# A nanobody against a cyanobacterial DUF433 protein

The target was a DUF433 domain-containing protein from Cyanophyceae; the sequence used may represent a single domain of it. The site comprised a helical stretch near the middle of the chain, a later helix and the loop that follows it.

Target sequence: MFAETSSRYVTRNPEILGGEPIITGTRTSIRAIVGLWRLGIMPEKIPNHLPHLTLAQVFDALSFYLDHQAEINDYIERNQIPNELVHPAVKAALGTV

Starting nanobody (VHH): QVQLVESGGGVVQTGDSLMLSCTVSGHSFSILLMGWFRQTPRKQREFVAAISGSGSKTIYGNSVKGRFTVSRDNAKNMVYLRMNSLKPEDTAVYFCAVGAFDADDPTDPSEYLYWGQGTQVTVSS

Backbone model:
Amino acid sequence: MFAETSSRYVTRNPEILGGEPIITGTRTSIRAIVGLWRLGIMPEKIPNHLPHLTLAQVFDALSFYLDHQAEINDYIERNQIPNELVHPAVKAALGTV
Amino acid sequence: QVQLVESGGGVVQTGDSLMLSCTVSGHSFSILLMGWFRQTPRKQREFVAAISGSGSKTIYGNSVKGRFTVSRDNAKNMVYLRMNSLKPEDTAVYFCAVGAFDADDPTDPSEYLYWGQGTQVTVSS
Repeated sequence: MFAETSSRYVTRNPEILGGEPIITGTRTSIRAIVGLWRLGIMPEKIPNHLPHLTLAQVFDALSFYLDHQAEINDYIERNQIPNELVHPAVKAALGTV
Repeated sequence: QVQLVESGGGVVQTGDSLMLSCTVSGHSFSILLMGWFRQTPRKQREFVAAISGSGSKTIYGNSVKGRFTVSRDNAKNMVYLRMNSLKPEDTAVYFCAVGAFDADDPTDPSEYLYWGQGTQVTVSS
């Protein structure tokens, strides 16, 4: 009988980013790691931008993404323009710059 | 790695319309936050508009809301800024830019990683 394996470094915690996939023990989301990679940063260089992460964590995050692309892409989309900036309640803050 | 080229700028009269285009090289365009900014010589770079990767969300600077429309064509790797009812105060160099994936404020130019070289728009009275 083979033991089922799972992602070693990716977890979901409802208290962190609303349950979005993160690196275990951090507040770093899978979408943040994916974003660097998709902007052209080589995986080996991602710890230069996120120095609390190991390369093993980076590769595990990218592997998770490749198996969960629709979910992570949805998180990317939802977080690009926060809903509060779309609603009128924050327009005074936007107008000061 | 990502390269952006704006086009469509020019000299127009008050009340005219103009459409700017931004061609974005590379893959993954459809998941990139895209922004438009403008700058005059005496002012800080001003936020104009931003659009999410799918195009489902847009946001506008207060000075252009209701007059400008940002859109994108993900099949062509292009972002557009349609500018209606142009005024002399819209005269500026217009830049398109690609936002960071963990940006908290899409109106903040420091949250954008790659920038085009800009296209000049001049609105005469």

Residues are numbered sequentially along each chain, not by an antibody scheme, and all mutations are in the nanobody. Every structure and outcome here was computed, and none was measured in a laboratory. Each variant was built on the current lead, at first the starting nanobody, and compared with it.

## Hydrophobic contacts of the CDR loops

Relative to the current lead, A50V with D102S was predicted to bind about the same. In CDR2, valine rested against target I81, which alanine had only grazed, while position 102 in CDR3 stayed peripheral, near target R31 and A32. The closer contact brought no evident gain, and neither mutation was kept.

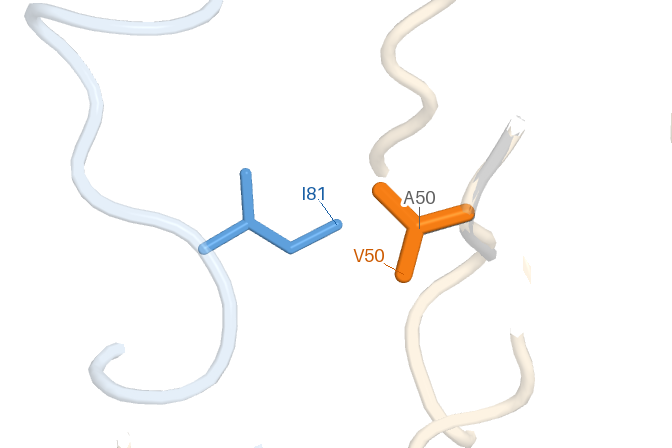
A50V beside target I81, with the old side chain gray, the new one orange and target residues blue. Throughout, dashed lines are the polar contacts of just the one model drawn; some don't hold up in repeat predictions, and the text doesn't count them.

Predicted affinity following S28P, L32D and I59L was lower, and the variant could not be placed reliably on the target. Originally, S28 lay against target R38, L32 against L39, and I59 against I81 and L85. Putting a charged aspartate beside a leucine was a plausible cost, although the other mutations may have contributed.

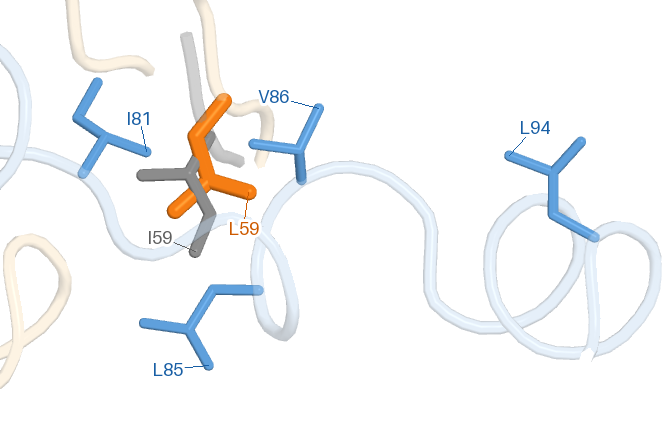
I59L with target I81, L85, V86 and L94.

Following F101V and P106Y in CDR3, the nanobody was predicted to bind more weakly, with no dependable binding geometry. F101 had covered target G35, L39 and I76, and P106 had met I81, P82 and L85. Valine may have been too short for the first patch, or tyrosine poorly shaped for the second.

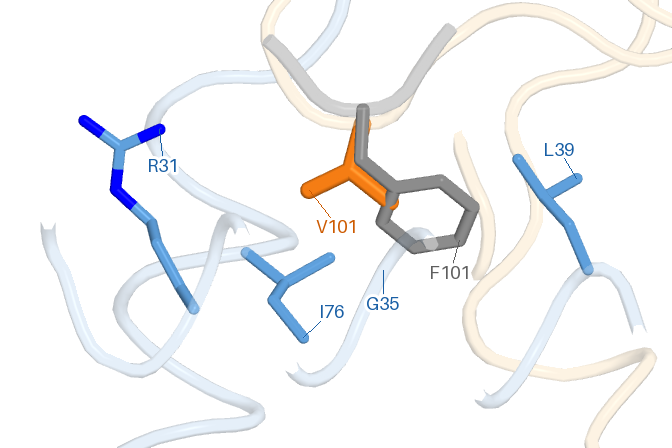
F101V with target R31, G35, L39 and I76.

Following F101V and P106A, modelled binding was also reduced, and the pose was again uncertain. Both a large and a small residue at 106 had now fared poorly alongside valine. This cast suspicion on the loss of the F101 ring, though F101V was never tested alone.

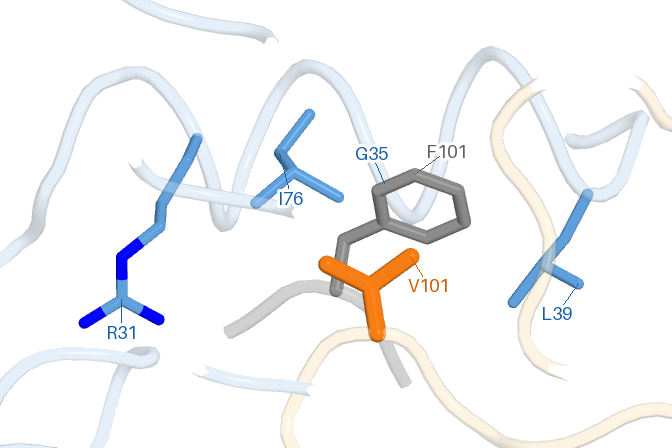
F101V, from the variant carrying P106A, amid target R31, G35, L39 and I76.

## CDR1 and CDR2 along the target helices

Compared with the current lead, the variant with S52D, S54D and L113Q was predicted to bind worse, and no reliable complex emerged. Both CDR2 serines had hydrogen-bonded to target E77, whereas L113 in CDR3 only brushed L39. Aspartates would replace hydroxyl donors with negative charges beside a glutamate, making repulsion a likely explanation.

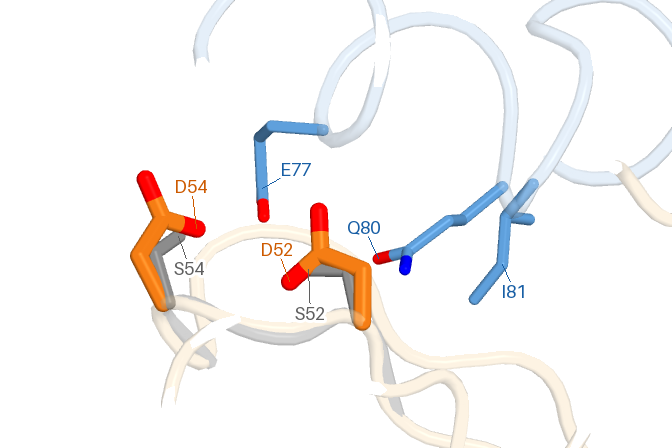
S52D and S54D near target E77, Q80 and I81, with the variant laid onto the earlier design's pose.

Computed affinity following I31D and L33T in CDR1 was lower, with the nanobody's position unresolved. I31 had leaned on target R38 and I76, and L33 on Q80 and I81. Both replacements were more polar and probably gave up useful nonpolar surface, even though aspartate might have paired with the arginine.

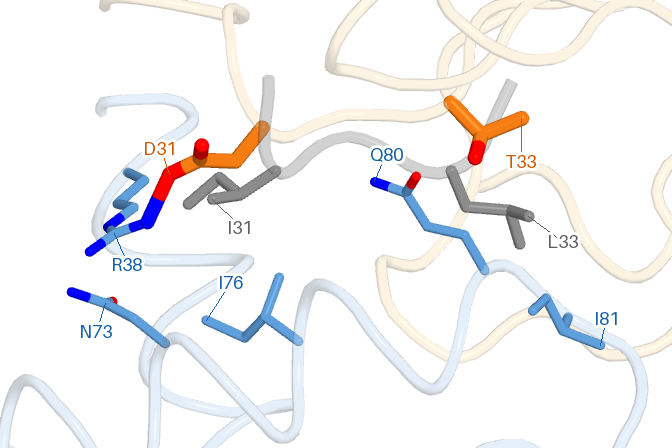
I31D and L33T with target R38, N73, I76, Q80 and I81.

With I31F and M34I, the nanobody was predicted to bind far more strongly. F31 kept the contact with target R38 and the backbone hydrogen bond to Q80, but met N73 in place of I76. Nanobody F101 also left I76 and gained target A32 and L36. An aromatic ring suits the flat, charged end of arginine, which may explain the gain. Position 34 made no steady target contact, but an indirect effect remained possible. This variant became the current lead.

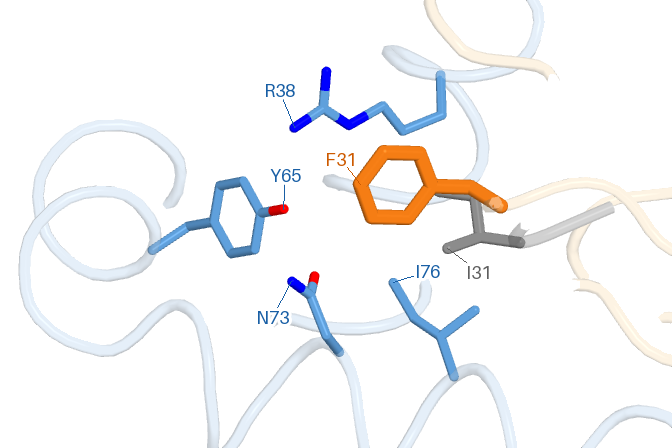
I31F with target R38, Y65, N73 and I76.

After S28T and K57R, predicted binding was reduced. T28 added a hydrogen bond to the backbone of target R38. In CDR2, R57 lost lysine's hydrogen bond to the target R78 backbone, kept the one to I81, and gained a bond to N83 and contact with E77 and R78. The lost bond may have mattered, but the contacts did not clearly explain the decline.

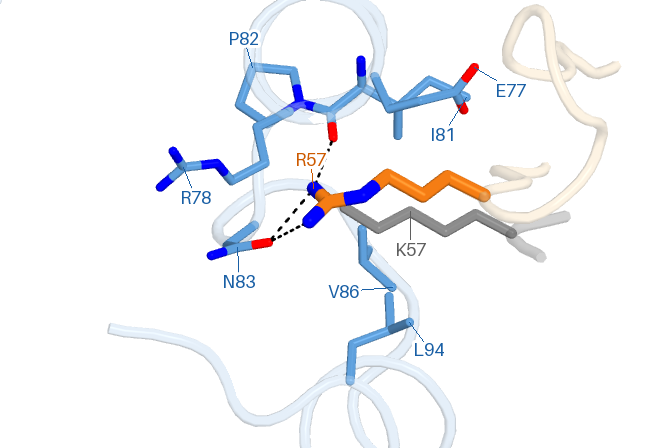
K57R with target E77, R78, I81, P82 and N83.

Relative to the current lead, F31R with L33A was expected to bind far worse, and the model gave no trustworthy placement. The pair put a positive charge where the ring had met target R38, and shortened the side chain lying against Q80 and I81. Repulsion, lost packing or both could have been responsible.

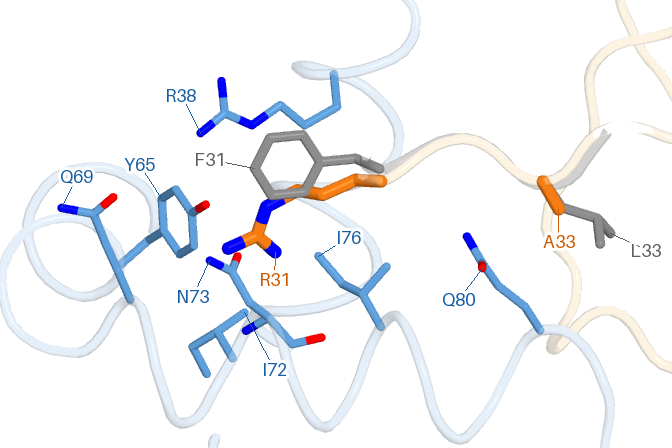
F31R and L33A near target R38, N73, I76 and Q80, superimposed on the earlier design's pose.

Predicted affinity following S54T, V98G and G99S was much lower, with no settled pose. S54 had hydrogen-bonded to target E77, while V98 and G99 only skimmed L39. Threonine retains a hydroxyl, so the contacts offered little explanation; moving a glycine at the base of CDR3 may have altered the loop's shape.

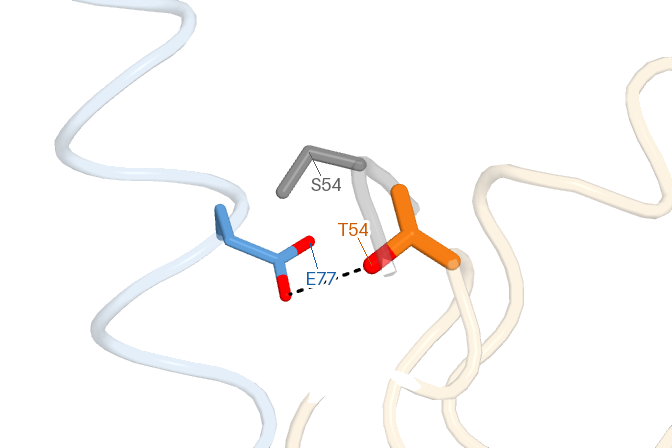
S54T beside target E77.

Following S54K, F101M and D105E, the nanobody was expected to bind far more weakly and could not be docked with confidence. Lysine seemed compatible with target E77, and D105 had hardly reached L85. Exchanging the rigid F101 ring, which covered target A32, G35 and L36, for flexible methionine was one possible cause.

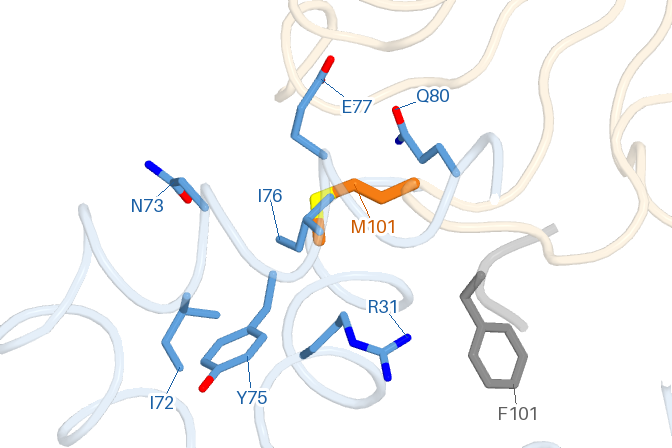
F101M near target R31, I76 and Q80, with the variant overlaid on the earlier design's pose.

Following S28N and S54R, modelled binding was enhanced. N28 added a hydrogen bond to the backbone of target R38. R54 gave up serine's side-chain bond to target E77 but kept the backbone bond and lay against the glutamate, where its positive charge was plausibly favorable. Nearby, nanobody S56 gained a backbone bond and packing with E77, and K57 met R78. The pair, whose effects were not separated, entered the current lead.

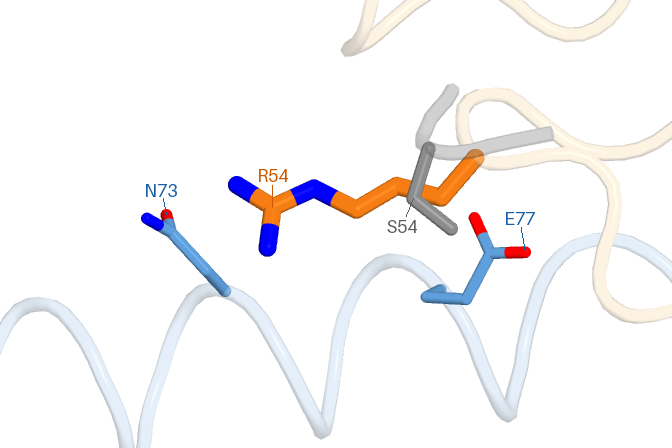
S54R with target N73 and E77.

Against this lead, the variant with N28Y, G53T and D105I was predicted to bind far worse, and its binding mode was uncertain. N28 had bonded to target R38, the G53 backbone to E77 and Q80, and D105 was marginal to L85. Tyrosine may have disrupted the first interaction, or threonine may have crowded a close backbone approach suited to glycine.

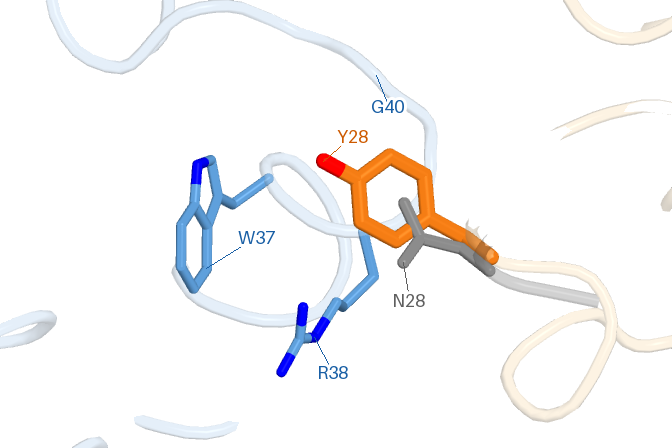
N28Y near target W37, R38 and G40, with the variant placed on the earlier design's pose.

## Around the target's loop and neighboring helices

Computed affinity following L33M, P106I and L113V was higher. M33 retained leucine's contacts with target Q80 and I81, I106 held P82 and L85 but left I81, and V113 drew back from L39. Elsewhere, nanobody L32 gained target L39, framework F47 gained L85, and I59 gained P82, while F31 lost N73 and K57 lost its R78 packing and N83 bond. The nonpolar surfaces apparently fitted better overall, though no single mutation could be credited. All three passed into the current lead.

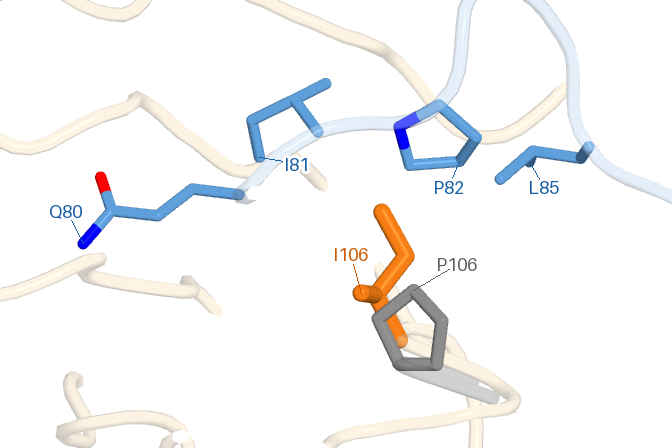
P106I with target Q80, I81, P82 and L85.

With S56N and K57N, the nanobody was predicted to bind much more weakly, and no reliable arrangement was found. S56 had hydrogen-bonded to target E77, and K57 to the backbone of R78 and I81. Asparagine is bulkier than serine and lacks lysine's reach and charge, so it probably could not reproduce this network.

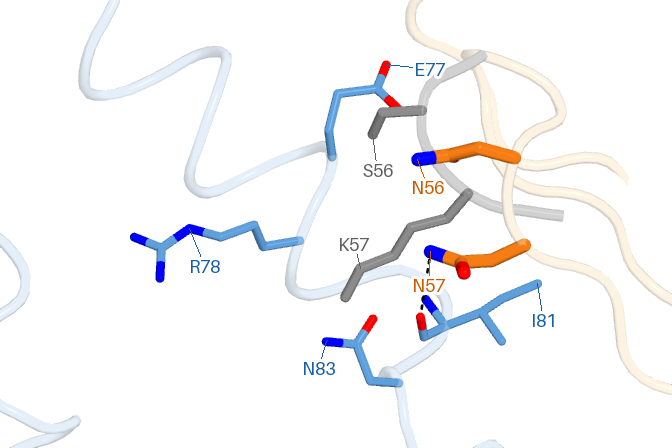
K57N and S56N with target E77, R78, I81 and N83.

After S56R and F101L, predicted binding was greatly reduced. R56 kept the backbone bond and packing with target E77 but lost the hydroxyl's hydrogen bond. L101 still touched target A32 and G35, though with a smaller side chain. Either change might have been costly, and an added positive charge near E77 was evidently no guarantee of improvement.

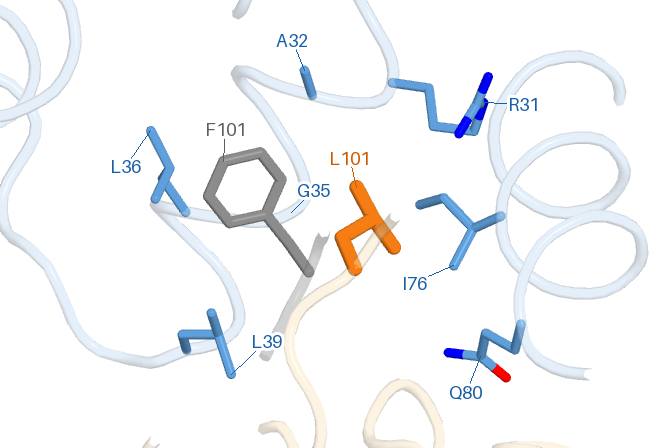
F101L with target A32, G35, L36, L39 and I76.

Relative to the current lead, F31N with R54K was predicted to bind far worse. N31 gained a hydrogen bond to target R38, but nanobody N28 lost its bonds to that residue and L32 lost L39. K54 stayed on target E77 but no longer reached N73, and nanobody D105 picked up K91. The new polar contact apparently did not compensate for losing the ring, the arginine's reach, or both.

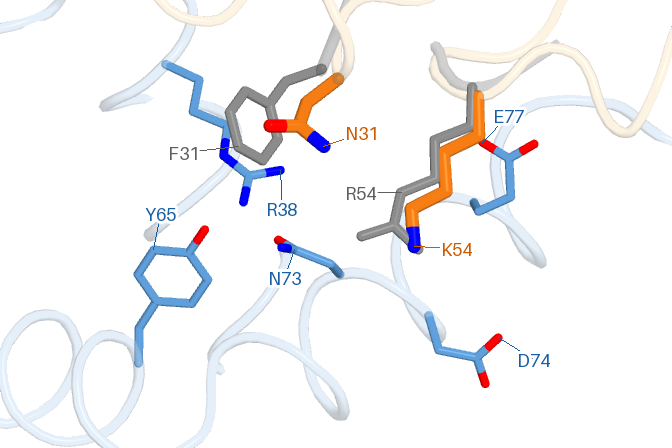
F31N and R54K with target R38, Y65, N73, D74 and E77.

## The interface as a whole

The best design carried S28N, I31F, L33M, M34I, S54R, P106I and L113V. Its modelled interface was confident, and it was predicted to bind far better than the starting nanobody.

Final sequence: QVQLVESGGGVVQTGDSLMLSCTVSGHNFSFLMIGWFRQTPRKQREFVAAISGRGSKTIYGNSVKGRFTVSRDNAKNMVYLRMNSLKPEDTAVYFCAVGAFDADDITDPSEYVYWGQGTQVTVSS

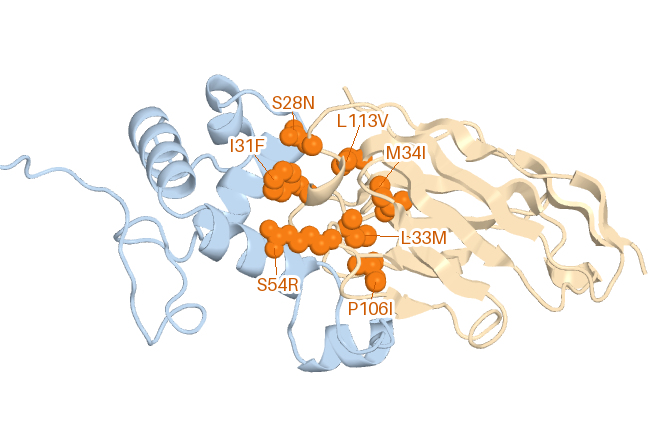
The final complex, with the target pale blue, the nanobody pale orange and the side chains that differ from the start as orange spheres.

The predictions favored a polar CDR2 flanked by hydrophobic contacts, although grouped mutations left individual preferences tentative. Target E77 was best served by small hydroxyl donors at nanobody positions 52 and 56, glycine at 53 and arginine at 54, with K57 reaching the target backbone just beyond. Target R38 was best matched by an aromatic residue at 31 and a hydrogen-bonding asparagine at 28.

On the nonpolar surfaces, the predictions favored nanobody F101 over target A32 and G35, L32 against L39, and M33, F47, I59 and I106 along the target stretch from Q80 to L85. They argued against acidic residues facing E77, polar or charged replacements at 31 and 32, short side chains at 33, and replacing F101 or K57.